# Shaping a minibinder for a Bacillus helix-turn-helix protein

Our target is a helix-turn-helix domain-containing protein from Bacillus.

Target sequence: MSNAEGLRVLVDIDDLPTHQQIRVKRVAEGLTQTHLVELLGLPNVPFLSYIETGAKPIPKWLETGMKRYLYEEVYKDGQLQKNVD

Starting minibinder: SPPMKTYRVIFRIPPDASPAVREKVKKFEGWYDQIDARSEAEAAAMAREDNREFPEHLALMRAEVIEIPQ

In silico complex, binder last:
């Protein structure tokens, strides 16, 4: 996702396949693949890369953590922002 | 019938793998699945089936099976 000067693109994430939602959210919220691997307890970056491209389906054991990442957590420059009271 | 248990099936590079095999599969080292199954053998077979998109790579790797307590 590019923030070119004078141009902005809006994407409705709900219309994307889940594997693309994972990637778009990660980039938009300033996380690297290494950071997301650590957050989700994945074995390595290639594992995540195959998930993000859709080449490997999301395994069942990952579904809960992935849903939390996608739908309950918001990051800014790699920092979790949700529910600061 | 045997009770279902949860297993982690971890793919490992065999200790005797050639350098060419190690290079080919290095990105899969430590990949894992968690599988509910009635035996370790069934869990390993299910993990290989769930990852059949990578048969050239995962066929070269050992499947280490660990039972996860519930």

Every structure and outcome here is a computed prediction, and none has been measured in an experiment.

## The binder's second strand, facing target Trp61

We begin with D33Y, and in silico this variant's affinity falls far below that of the starting design, our template. The binder's Asp33 only grazes target Pro59 and Trp61, yet with tyrosine there, the complex can no longer be modelled reliably. Perhaps the ring is too large to fit.

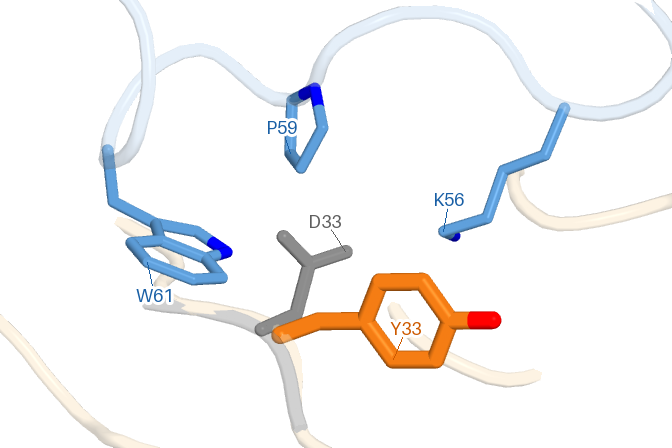
D33Y is laid onto the template's pose, with the old side chain in gray, the new one in orange, and target Lys56, Pro59 and Trp61 in blue. The close-ups each come from a single predicted structure, whose polar contacts are dashed; only those that persist from model to model count as bonds in the text.

Next door we evaluate Y32L, which hurts predicted binding. The binder's Tyr32 rests against target Trp61 and hydrogen-bonds to the backbone of target Gly41. Leucine has neither a ring nor a hydroxyl, though its pose is too uncertain to tell us which loss matters.

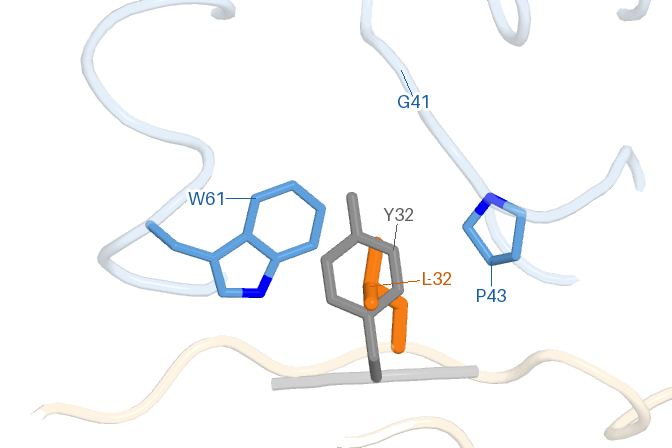
Y32L is shown with target Gly41, Pro43 and Trp61.

With Y32M, the binder is again expected to hold the target less avidly. Methionine still reaches target Trp61, but the bond to Gly41 goes, and the binder's neighbouring Trp31 loses its contact with target Pro43 and its hydrogen bond to Asn44. A ring at position 32 may help seat this whole stretch of strand.

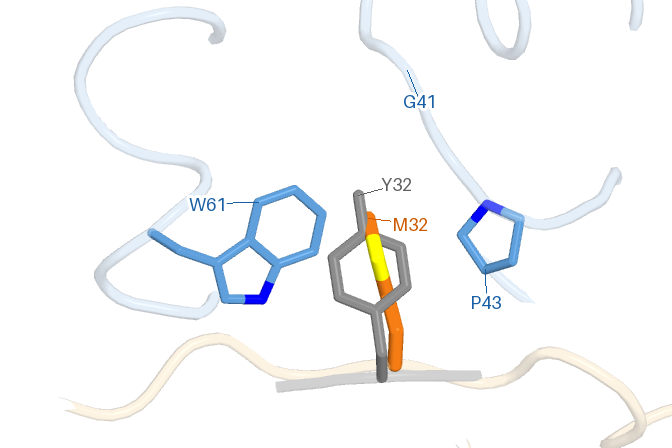
Y32M appears beside target Gly41, Pro43 and Trp61.

Now take Q34I, whose computed affinity improves over the template. Both glutamine and isoleucine lie against target Trp61, so the partner is unchanged. Isoleucine plausibly offers the indole a better nonpolar surface, and its branched side chain suits a strand. We carry Q34I forward.

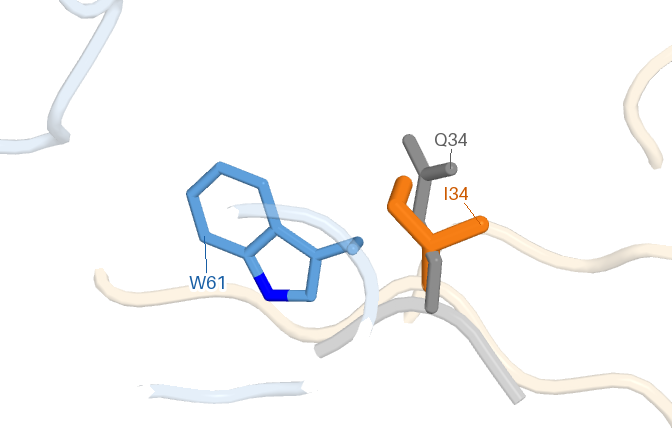
Q34I is shown next to target Trp61.

## Around target Asn44 and Tyr50

We evaluate E29L, and it badly hurts predicted binding. The binder's Glu29, in the loop leading into the strand, hydrogen-bonds to target Asn44 through its backbone. Leucine could in principle do the same, so that contact doesn't explain the drop, and the variant gives us no trustworthy pose to inspect.

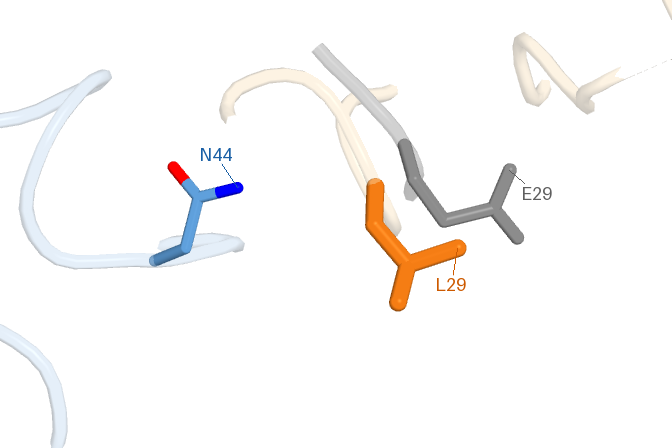
E29L is laid onto the template's pose beside target Asn44.

With W31M, the binder is predicted to bind far less avidly. Look at what its Trp31 does: it nestles among target Pro43, Phe47, Tyr50 and Lys56, and hydrogen-bonds to Asn44. The variant cannot be placed with confidence, presumably because a slender methionine replaces neither the broad indole face nor its hydrogen-bond donor.

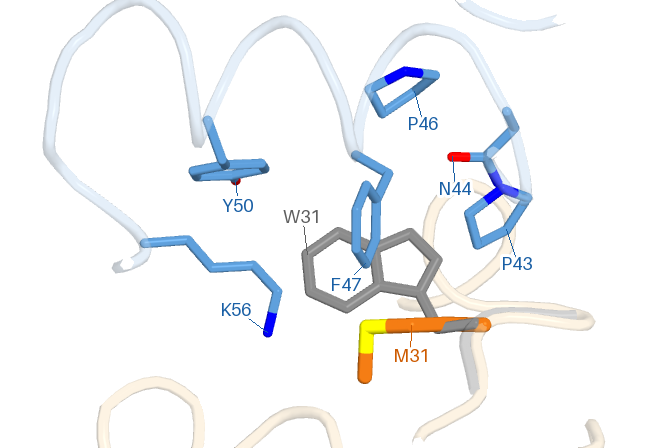
W31M is overlaid on the template's pose among target Pro43, Asn44, Pro46, Phe47, Tyr50 and Lys56.

In silico, the F28L variant's affinity declines steeply from the template's. Phe28, in the binder's first helix, only brushes target Tyr50, yet leucine leaves the binding pose unresolved. So light a contact hardly accounts for that, and the ring may instead be supporting the binder's own shape.

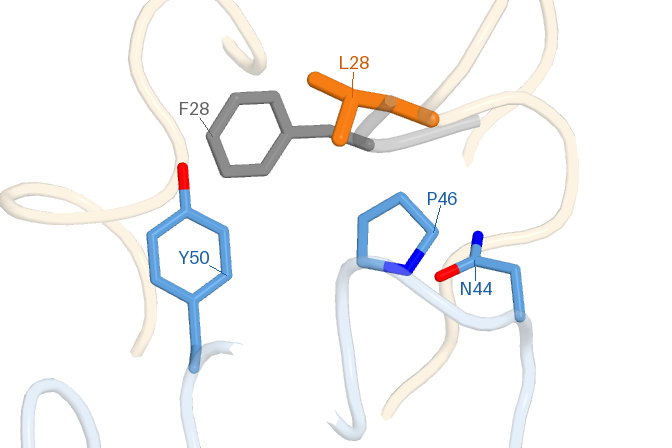
F28L is shown with target Asn44, Pro46 and Tyr50.

In the same helix we evaluate K27L, which neither helps nor hurts modelled binding. The binder's Lys27 lies against target Pro46 and Tyr50 and makes a backbone hydrogen bond to Asn44. Leucine keeps only the Pro46 contact, where nonpolar packing may offset the losses. The template keeps its lysine.

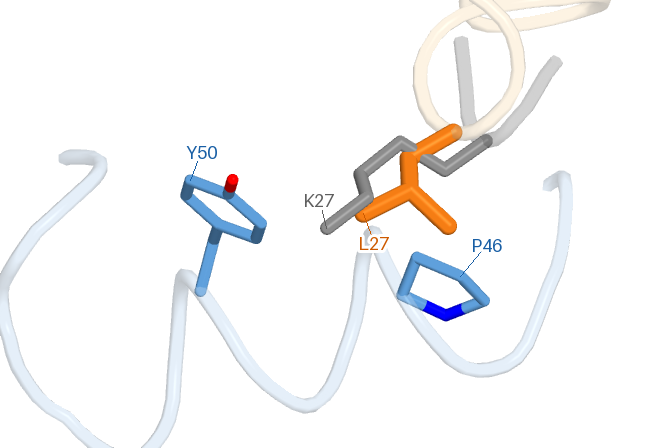
K27L appears with target Pro46 and Tyr50.

## The aromatic side chains at binder positions 32 and 28

With Y32F, the prediction is that the binder grips the target more avidly. In the current template, Tyr32 contacts target Pro43 as well as Trp61. Phenylalanine keeps both and gives up the hydrogen bond to Gly41. We can infer that the ring is the valuable part, while the hydroxyl may not repay the cost of leaving water. Y32F joins Q34I in the template.

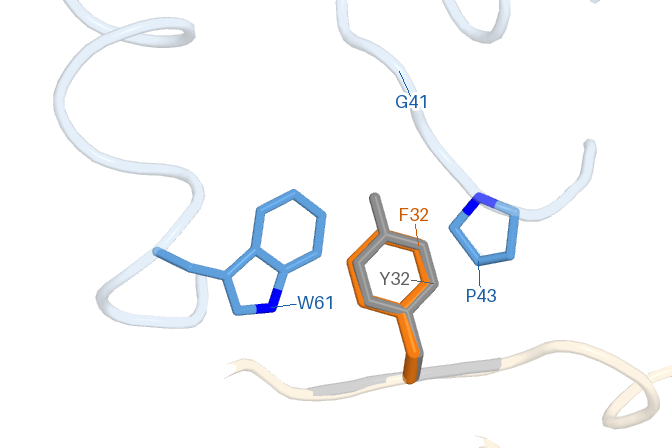
Y32F is shown beside target Gly41, Pro43 and Trp61.

For F28V, computed affinity declines relative to this new template. The light touch of binder Phe28 on target Tyr50 gives way to a valine with no consistent target contact. Both smaller aliphatic replacements have now cost something, which fits a structural role for the ring without proving it.

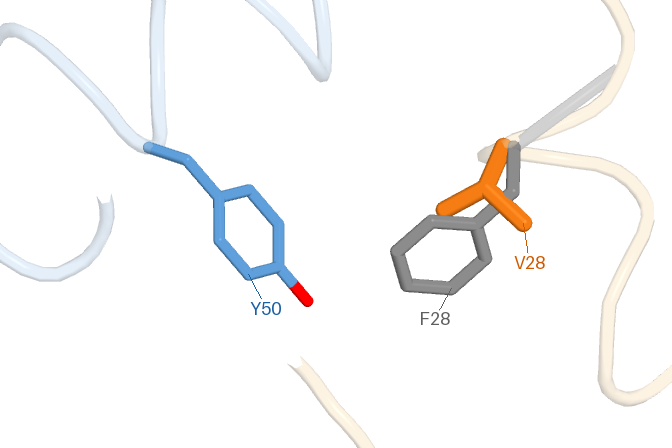
F28V is drawn with target Tyr50.

We then evaluate F32W, which hurts predicted binding. Like phenylalanine, tryptophan meets target Pro43 and Trp61, and binder Phe28 now settles against target Tyr50. But binder Trp31 loses its hold on target Pro43 and Asn44, and binder Glu53 comes away from target Pro57. The larger ring seems to fit at the expense of other contacts.

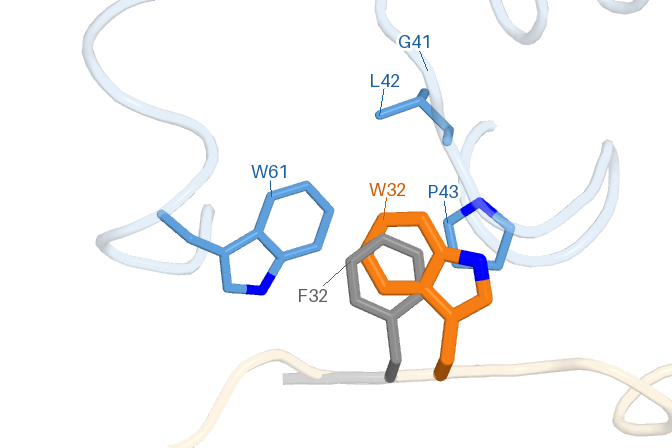
F32W appears with target Gly41, Leu42, Pro43 and Trp61.

## Beside target Pro46 and Pro43

With K27D, the binder is expected to bind more avidly. Aspartate preserves what lysine does in this template, the backbone hydrogen bond to target Asn44 and the contact with Pro46. Farther along, binder Phe32 gains a backbone hydrogen bond to target Trp61. The shorter side chain or its reversed charge may let the binder settle better, though we can't separate the two. K27D enters the template.

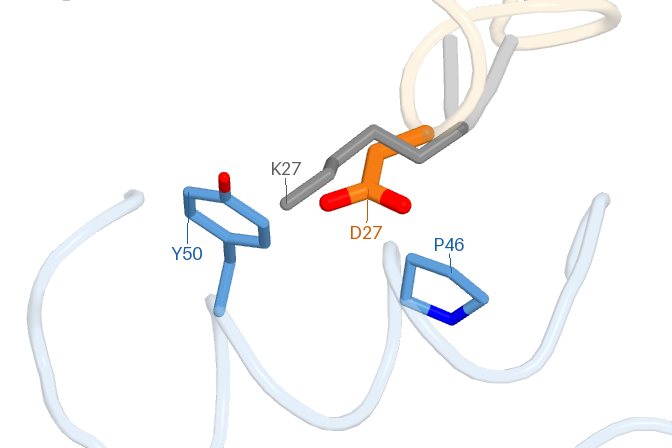
K27D is shown with target Pro46 and Tyr50.

In silico, the G30Y variant's affinity is on par with the template's. Glycine and tyrosine alike only skim target Pro43 from this spot on the binder's second strand. The added ring apparently finds little to engage, and we keep glycine.

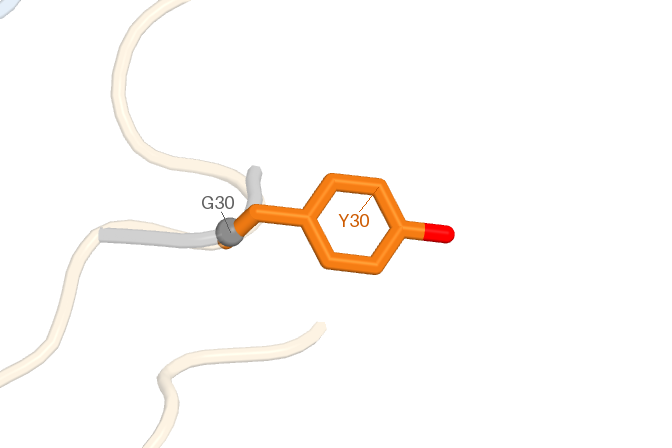
G30Y is shown with no target residue near enough to draw.

## Along target Ala55 to Trp61

We evaluate D33M, and predicted binding suffers greatly. Where binder Asp33 grazes target Pro59 and Trp61, methionine presses against Trp61. However, the binder shifts on the target, and its Phe32 loses the backbone hydrogen bond to that same tryptophan. The new contact probably comes at the price of the overall fit.

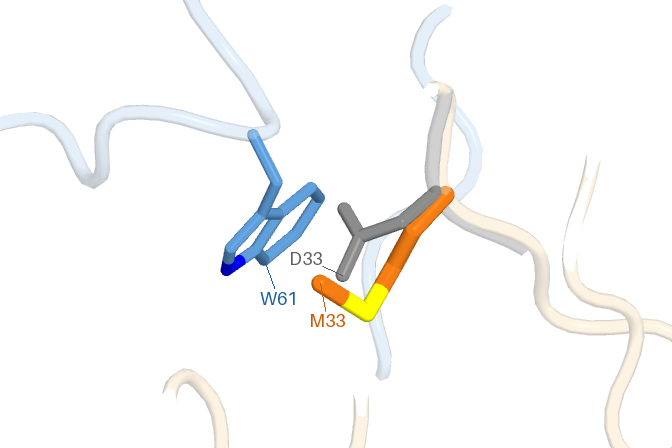
D33M is shown near target Trp61, with the old binder laid onto the new pose.

With E53V, the binder is predicted to bind much as before. Glu53, in a binder loop, leans on target Pro57, whereas valine makes only a glancing contact with Ala55. That suggests the Pro57 contact contributes little, and the template stays as it is.

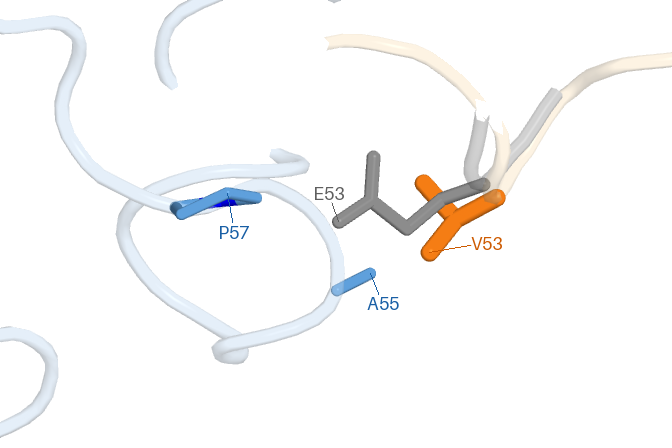
E53V appears beside target Ala55 and Pro57.

For D33A, computed affinity is about level with the template's. Of aspartate's faint contacts with target Pro59 and Trp61, alanine retains the latter. Binder Phe32 loses its backbone hydrogen bond to target Trp61, while binder Asp50 gains one to target Lys56, possibly an even trade. Since the charge looks dispensable, bulk is the likelier trouble with tyrosine and methionine here. We keep Asp33.

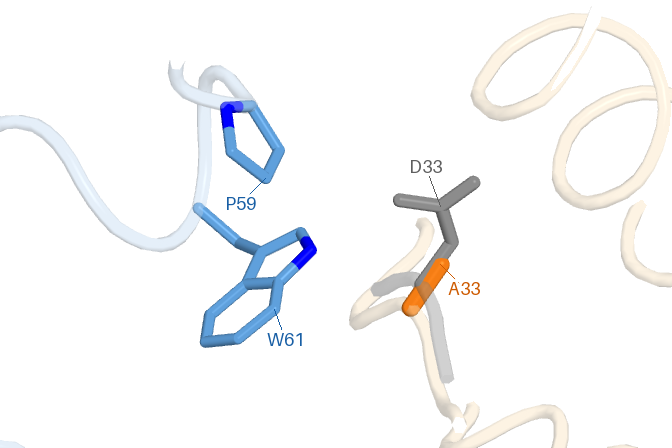
D33A is shown with target Pro59 and Trp61.

## The interface as a whole

Our best design carries K27D/Y32F/Q34I. It is predicted to bind far better than the starting design, and its interface is modelled with confidence.

Final sequence: SPPMKTYRVIFRIPPDASPAVREKVKDFEGWFDIIDARSEAEAAAMAREDNREFPEHLALMRAEVIEIPQ

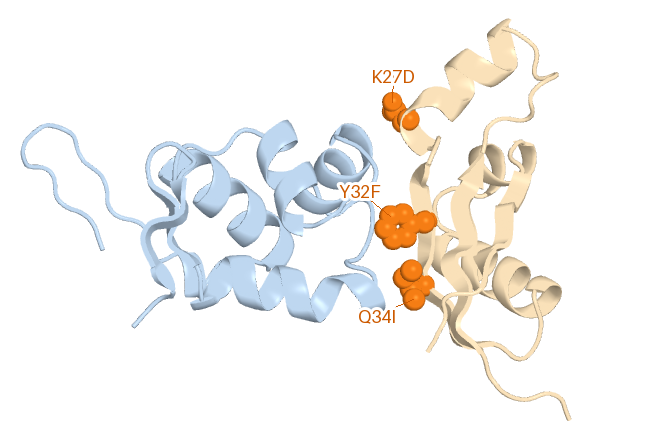
The final complex shows the target in pale blue and the binder in pale orange, with the K27D/Y32F/Q34I side chains as orange spheres.

So what does this target want? The predictions favor a binder strand that lays nonpolar side chains against the target's prolines and aromatic rings. They favor tryptophan at binder position 31, spanning target Pro43, Phe47, Tyr50 and Lys56 while bonding to Asn44. Position 32 does best with phenylalanine, touching target Pro43 and Trp61, and position 34 does better with isoleucine than glutamine against Trp61.

Around that strand, the favored design has backbone hydrogen bonds from binder Asp27 and Glu29 to target Asn44, and it retains Phe28 despite that ring's scant contact. Binder Asn51 bonds to target Lys56, and binder Phe54 rests on target Tyr50 and Lys56, though no variant tests either. Binder positions 30 and 53 each tolerate the one mutation tried.

Finally, the predictions favor avoiding methionine at binder position 31, aliphatic side chains or an oversized ring at 32, smaller aliphatics at 28, leucine at 29, and bulk at 33. Against this target, they favor a new contact only when the rest of the strand stays well seated.